The binder covers a patch of thiamine diphosphokinase from Alphaproteobacteria where strands, helices and loops meet, presenting aromatic and methionine side chains alongside several acidic ones. It is a 78-residue minibinder that lays two helices across this surface. All structures and binding effects described here are computed rather than measured, and may be mistaken.

The target sequence is: MSDAHPLSILDDQPLILVGNGACDLDQLAAAPAGYLVAVDGGLRHCQAAGLIPEAVIGDMDSADLDGLSVTYPDMPVYHLDDQNSTDFEKALMMFSAQVCLAYGFLGLRFDHMLASLSVMARYSEQHQVILVGENDVVHVTRKAFSMSVSAGARLSVWPVGQVSFSTSSGLVWPLDGLTLSPDGQVATSNRMQTNNLTLTPADGNQGAYAVCCDPEFLPEMLAALTGGRAGQASCCP

The starting binder sequence is: GLTIPQQKRLVRRHLRIARRNLAQAQAEQRAIKSGARPDATPAEAELVGRKIKLNRELIRQAQEILAELTRREAEEQQ

Co-folded model of the target and the binder:
Amino acid sequence: MSDAHPLSILDDQPLILVGNGACDLDQLAAAPAGYLVAVDGGLRHCQAAGLIPEAVIGDMDSADLDGLSVTYPDMPVYHLDDQNSTDFEKALMMFSAQVCLAYGFLGLRFDHMLASLSVMARYSEQHQVILVGENDVVHVTRKAFSMSVSAGARLSVWPVGQVSFSTSSGLVWPLDGLTLSPDGQVATSNRMQTNNLTLTPADGNQGAYAVCCDPEFLPEMLAALTGGRAGQASCCP
Amino acid sequence: GLTIPQQKRLVRRHLRIARRNLAQAQAEQRAIKSGARPDATPAEAELVGRKIKLNRELIRQAQEILAELTRREAEEQQ
């Protein structure tokens, strides 16, 4: 490894996090190869999918951990007491990678989804994360974003904070010149008119926004964050 | 299941990762404190501090796990 290489767990491999929220087991089993870490009770999803994580992180209650420890007695478990951060945040800080795919952080409790969205926004400058759920893949950023997404597909832009767009392309309902906010105008249930999405926030933008689309577009979203396959990572926007 | 040597290799990888993360975060903290990063925000500085704290704790726990695995390995050879 060169000493100038970005911090990652394994060169171009993603970090795969599995949380305790709703998780489609076939989707998890089909996850890209990567460094697999279970967060809190997400270990049970790994067990159900026949996957063996490399570590468990969390402050799971002892009954949950004891039951799963009997099934996976060989796996390292790291219990980290930091009252000011969630276990999702802890995992991101401990296992930095070029990109993180987080399964089991959408669904079930609404407040847990909001907390995950908050982590995504607060850490968007330091960590590239995709939430992978049963009905959505979600990425949060404050910067320009582009990805391939098939014409006709559902695509939503949710303002995590107040965000103004100078330009956009590929959407049936353009965002050009619009200001979105979580308590004002939003852009859910948009649709792709072309095969490529481009979003450009206005100069000076401070607000984060989420891009949400169908899970079948996980490969396209991942490519957007990693610059594509080997050699293509040098082709910056 | 993993053998004890396999478990030790895995934990040593986590230890190597944590040490690398810690060194990077400490260098960033020094850059912020020295003024080499005048664009750094207070929120960014706080995140760097959290990263330092968490990776120190990961190192400590990984070292404890390795010590226990070493003890168990010795018991299995008896």

Each step makes one or two substitutions in the reference, meaning the best design so far, which is initially the starting binder.

The first step, Leu10Asp in the binder's first helix, is computed to be strongly negative for binding relative to the reference. Leucine rests against target Glu54 and Pro76, whereas aspartate holds no steady contact. The likely difficulty is the placement of one carboxylate beside another, that of target Glu54. Leucine is retained.

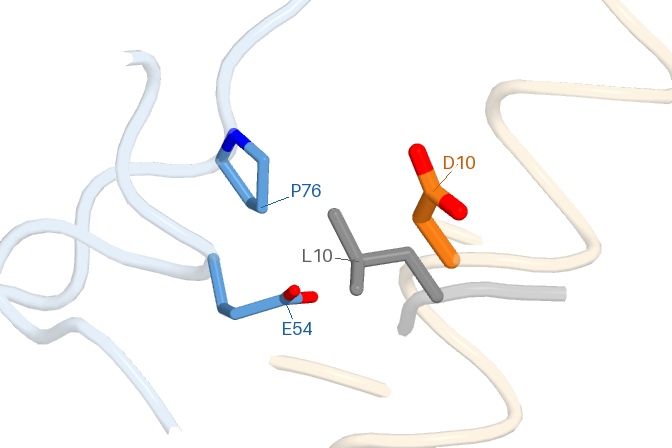
Leu10Asp with target Glu54 and Pro76; the old side chain is gray, the new one orange and the target residues blue. Throughout, dashed lines are the polar contacts of just the one model drawn; the text follows the consensus of the predictions, so the two can differ.

If Leu2Lys and Glu57Gln are introduced together, the prediction is essentially no change in binding. Binder position 2, in the opening loop, keeps its contact and backbone hydrogen bond with target Asp74. On the second helix, Gln57 preserves the contact with target Leu80 and adds a hydrogen bond to the backbone of target Asp81. The extra bond brings no evident net gain, and neither substitution is kept.

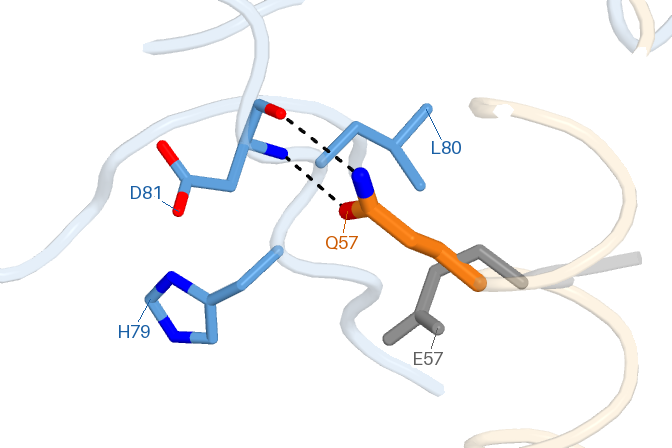
Glu57Gln with target His79, Leu80 and Asp81.

The binder carrying Arg20Ile and Ile65Tyr roughly matches the reference in predicted binding. Arg20 only grazes target Leu7 and Ser8, while isoleucine settles against target Ile9. At binder position 65, tyrosine trades contact with target Tyr78 for target Pro76. These modest rearrangements of packing leave the reference in place.

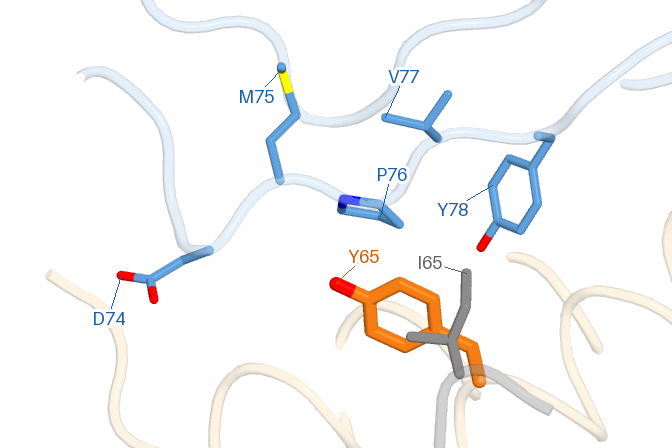
Ile65Tyr with the target segment from Asp74 to Tyr78.

Computed against the reference, His14Phe is positive for binding. On the first helix, histidine hydrogen-bonds to target Tyr35 and Tyr78 and touches target Pro76. Phenylalanine gives up both bonds and instead lies against target Ala55, Tyr78 and Met94, while binder Leu54 also gains contact with that methionine. This hydrophobic cluster appears to reward a nonpolar ring more than it does the hydrogen bonds of an imidazole, which must shed water to make them. His14Phe is carried forward.

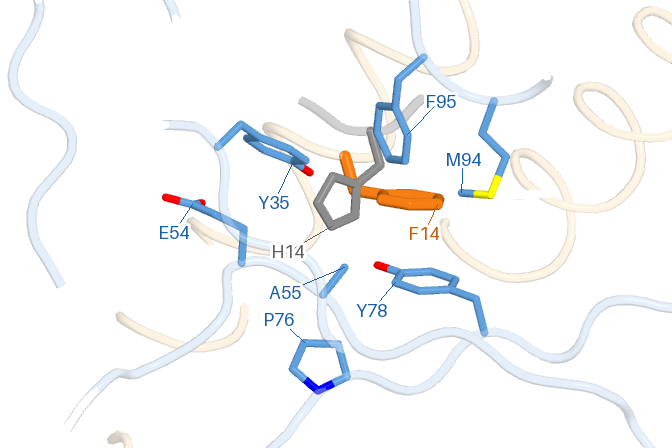
His14Phe among target residues including Tyr35, Ala55, Tyr78 and Met94.

If Gln24His and Leu58Gly are added, the predicted verdict is improvement. Gln24 only brushes target Ile9 and Ser96, whereas histidine leans on target Leu7. On the second helix, Leu58 contacts target Met94, and glycine leaves little contact there. Elsewhere, binder Phe14 reaches target Phe95, binder Leu54 reaches target Leu80, and binder Asn55 regains a hydrogen bond to the backbone of target Met93. Removing the leucine may let the helices seat more closely, although this step cannot apportion credit between the substitutions. Both enter the reference.

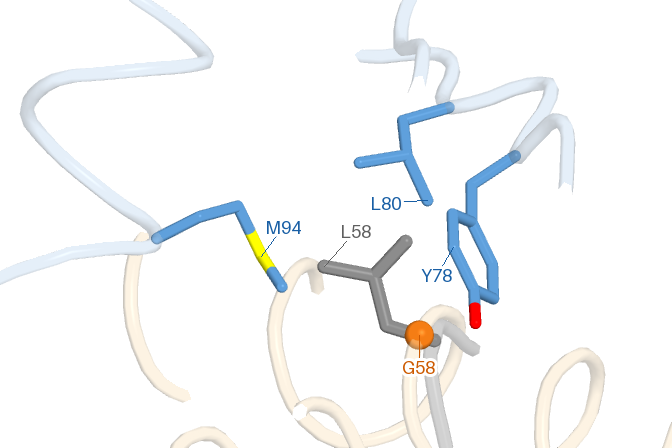
Leu58Gly with target Tyr78, Leu80 and Met94.

Carrying Glu57Gln alone, the binder is predicted to perform about as well as the new reference. Glutamate scarcely reaches target Leu80, while glutamine again meets target Asp81 and bonds to its backbone. In neither background does this bond yield a net benefit, perhaps because water serves that backbone equally well. Glu57 stays.

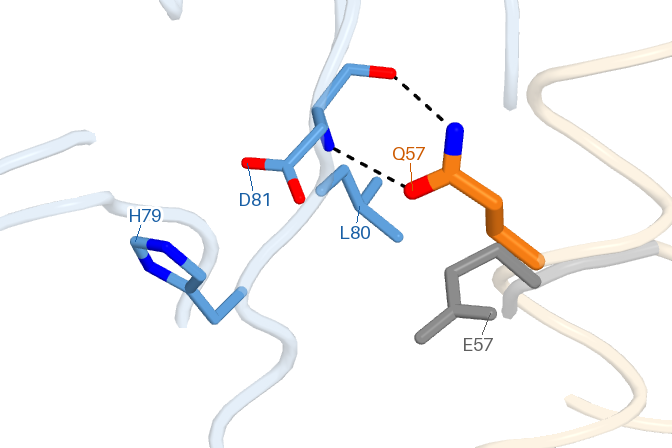
Glu57Gln beside target His79, Leu80 and Asp81.

The pair Leu54Ala and Ile65Asp is computed to be negative for binding. Leu54 spans target Leu80, Lys90, Met93 and Met94, a surface that alanine is too short to cover. Aspartate at binder position 65 likewise loses most of the contact that isoleucine makes with target Tyr78. Reduced hydrophobic packing is a plausible cause, but either substitution could be responsible, and both are discarded.

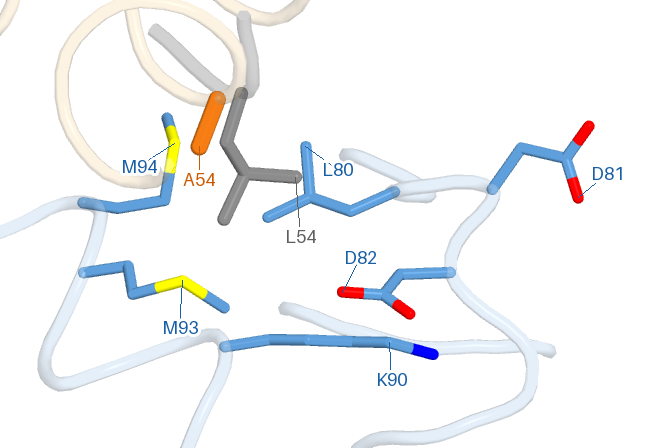
Leu54Ala with target residues including Leu80, Lys90, Met93 and Met94.

If Gln7Tyr and Asn21Leu are introduced on the first helix, binding is expected to stay about the same. Tyrosine extends the contact of glutamine with target Asp74 to the adjacent Met75 and Pro76. Asn21 hydrogen-bonds to the backbone of target Met93 and Met94, and leucine replaces these bonds with packing against target Ile9, Met94 and Phe95. The nonpolar gains may simply offset the polar losses, and the reference stands.

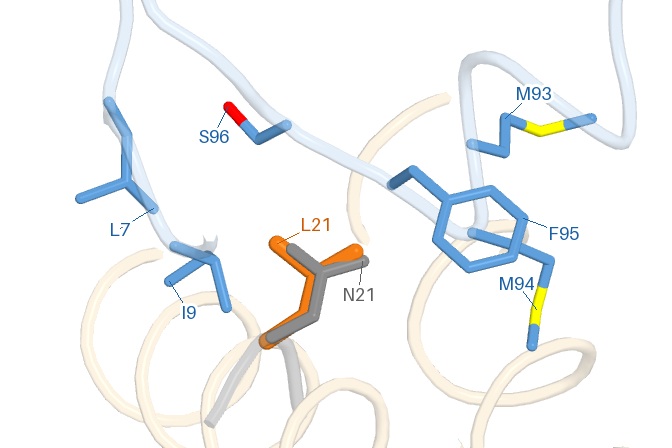
Asn21Leu with target residues including Ile9, Met93, Met94 and Phe95.

The binder carrying Leu2Ile and Phe14Tyr underperforms the reference in predicted binding. Isoleucine keeps the backbone bond to target Asp74 and shifts its packing there from target Ile52. Tyrosine retains the ring's contacts with target Tyr78, Met94 and Phe95 but loses target Ala55, and binder Leu54 parts from target Leu80 and Met94. A hydroxyl poorly accommodated in the cluster would agree with the earlier preference for phenylalanine over histidine, though the loop substitution may contribute. Neither is adopted.

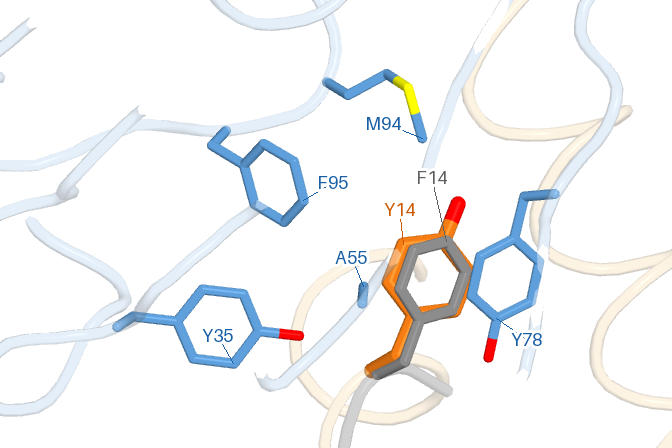
Phe14Tyr with target Tyr35, Ala55, Tyr78, Met94 and Phe95.

Compared with the reference, Leu10Lys is computed to be flat for binding. Lysine loses the contact of leucine with target Pro76 but stays against target Glu54 and forms a salt bridge with it. Taken with Leu10Asp, this suggests that the site tolerates a long, positive side chain and objects to a short, negative one. Leu10 remains.

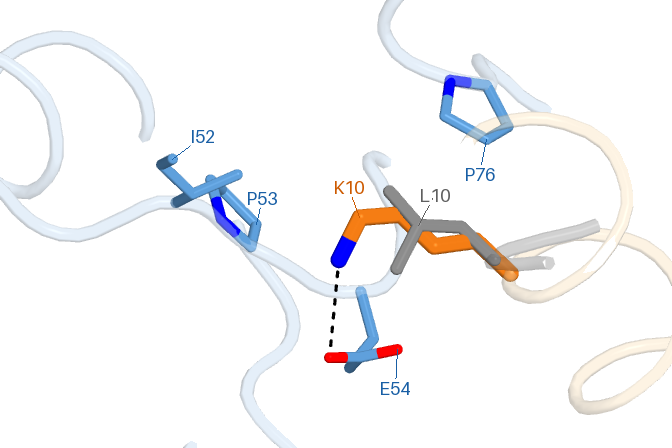
Leu10Lys with target Ile52, Pro53, Glu54 and Pro76.

If Asn55Tyr is introduced, the prediction is no appreciable change. Tyrosine preserves the hydrogen bond to the backbone of target Met93 and the contact with target Met94, and now lies against both methionines. Meanwhile, binder Phe14 loses contact with target Ala55. The larger side chain seems to be accommodated without advantage and is not kept.

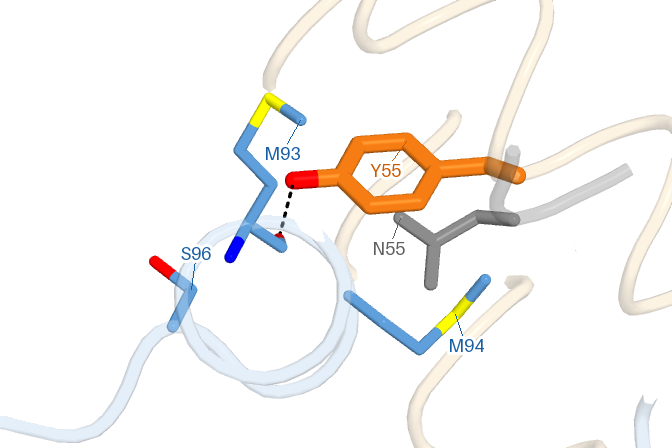
Asn55Tyr with target Met93, Met94 and Ser96.

With Ile65Met, the binder is about level with the reference in modelled binding. Isoleucine contacts target Tyr78, and the longer methionine also reaches target Pro76, while binder Phe14 again parts from target Ala55. As with tyrosine at this position, reaching the proline seems to add little, so Ile65 is retained.

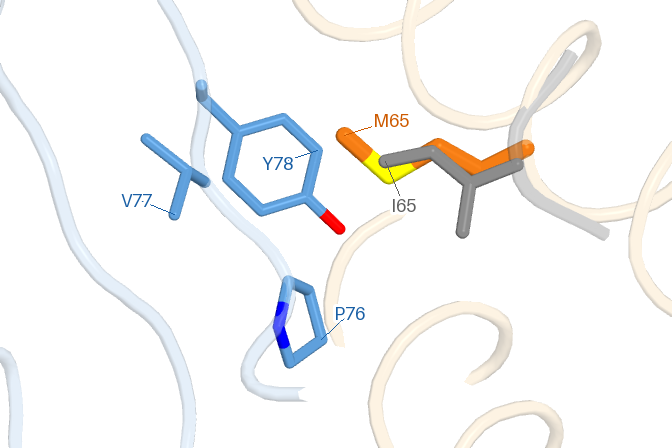
Ile65Met with target Pro76, Val77 and Tyr78.

Asn55Leu together with Gly58Asp is computed to be strongly negative for binding. In the reference, binder Asn55 bonds to the backbone of target Met93, and binder Gly58 lies just within reach of target Tyr78, Leu80 and Met94. The variant cannot be placed reliably on the target, so its contacts are unknown. Leucine has no side-chain hydrogen-bonding group, and aspartate would push a charge toward a largely nonpolar surface. The latter seems the likelier problem, given that binder position 55 accepts tyrosine, but the effects are not separated. Both substitutions are dropped.

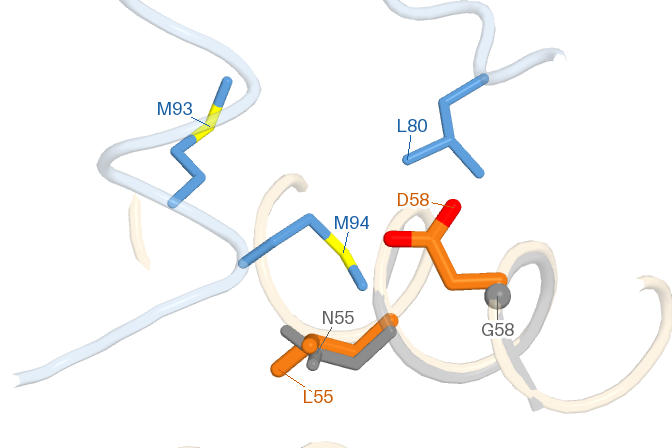
Gly58Asp and Asn55Leu, laid onto the earlier design's pose, with target Leu80, Met93 and Met94.

If Arg16Ala and Ala62Met are introduced, the predicted verdict is a large impairment. Neither arginine nor alanine at binder position 16 holds a steady target contact, and methionine turns the glancing contact of Ala62 with target Tyr78 into a firmer one. Binder Leu2 loses its backbone bond to target Asp74, and binder Leu10 shifts from target Pro76 to Met75. These small contact changes do not explain so large a loss. The reference is unchanged.

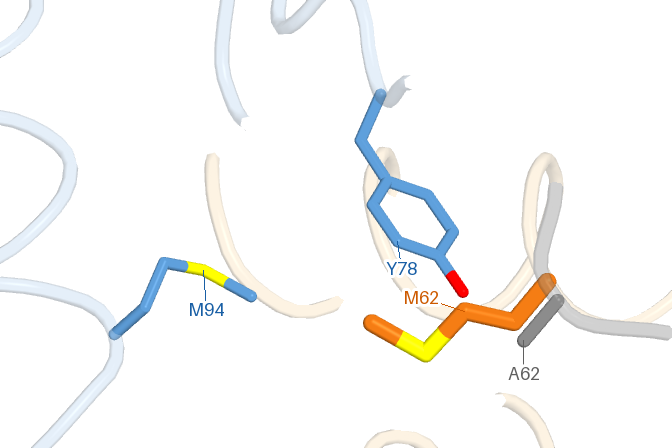
Ala62Met with target Tyr78 and Met94.

The binder carrying His24Phe approximately matches the reference in predicted binding. Histidine rests on target Leu7, whereas phenylalanine finds no lasting partner. That contact therefore appears dispensable, which hints, without proving it, that Leu58Gly contributes more to the earlier paired gain. His24 stays.

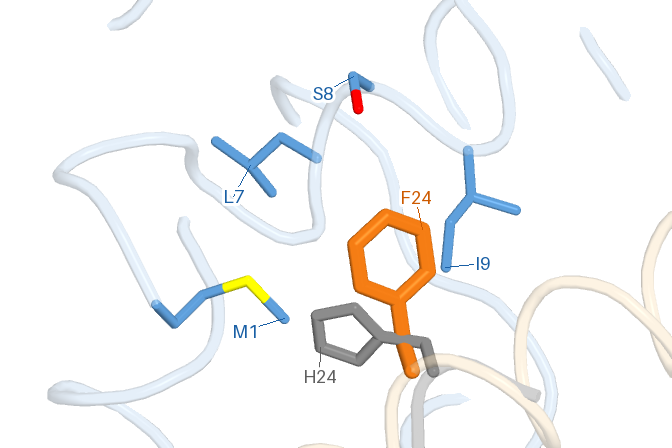
His24Phe with target Met1, Leu7, Ser8 and Ile9.

The best design overall carries His14Phe, Gln24His and Leu58Gly. It is predicted to bind far better than the starting binder, and its interface is modelled with confidence.

Its sequence is: GLTIPQQKRLVRRFLRIARRNLAHAQAEQRAIKSGARPDATPAEAELVGRKIKLNREGIRQAQEILAELTRREAEEQQ

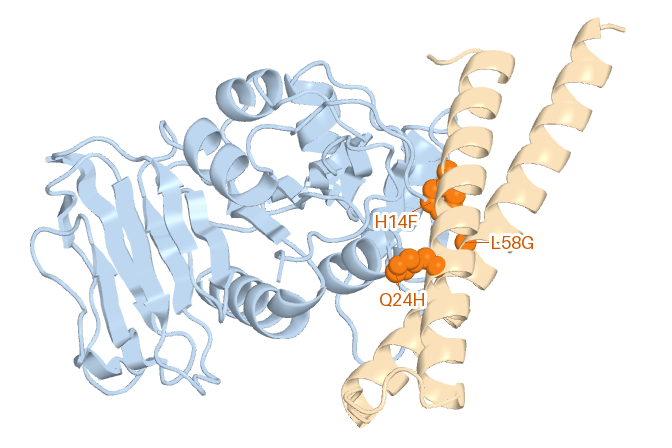
The final complex, with the target pale blue, the binder pale orange and the side chains that differ from the start as orange spheres.

The predictions favor a binder that fits closely onto the hydrophobic surface around target Tyr78, Leu80, Met93, Met94 and Phe95. The clearest preference is for a nonpolar ring, phenylalanine, at binder position 14. Paired substitutions also point, less directly, to a bulky aliphatic residue at position 54 and minimal bulk at position 58. Around this core, binder Ile17, Leu47 and Ile65 supply further packing, Asn21, Asn55 and Gln61 hydrogen-bond to the target backbone, and Arg13, Arg20 and Arg50 pair with target Glu54, Asp11 and Asp82, respectively. Binder position 10 accepts leucine or lysine, and extra contacts from positions 55, 57 and 65 bring no predicted gain.

The predictions most directly disfavor an acidic residue at binder position 10, beside target Glu54. On the evidence of pairs, they also caution against tyrosine at binder position 14, truncation of Leu54, aspartate at position 58 or 65, and the combination of Arg16Ala with Ala62Met.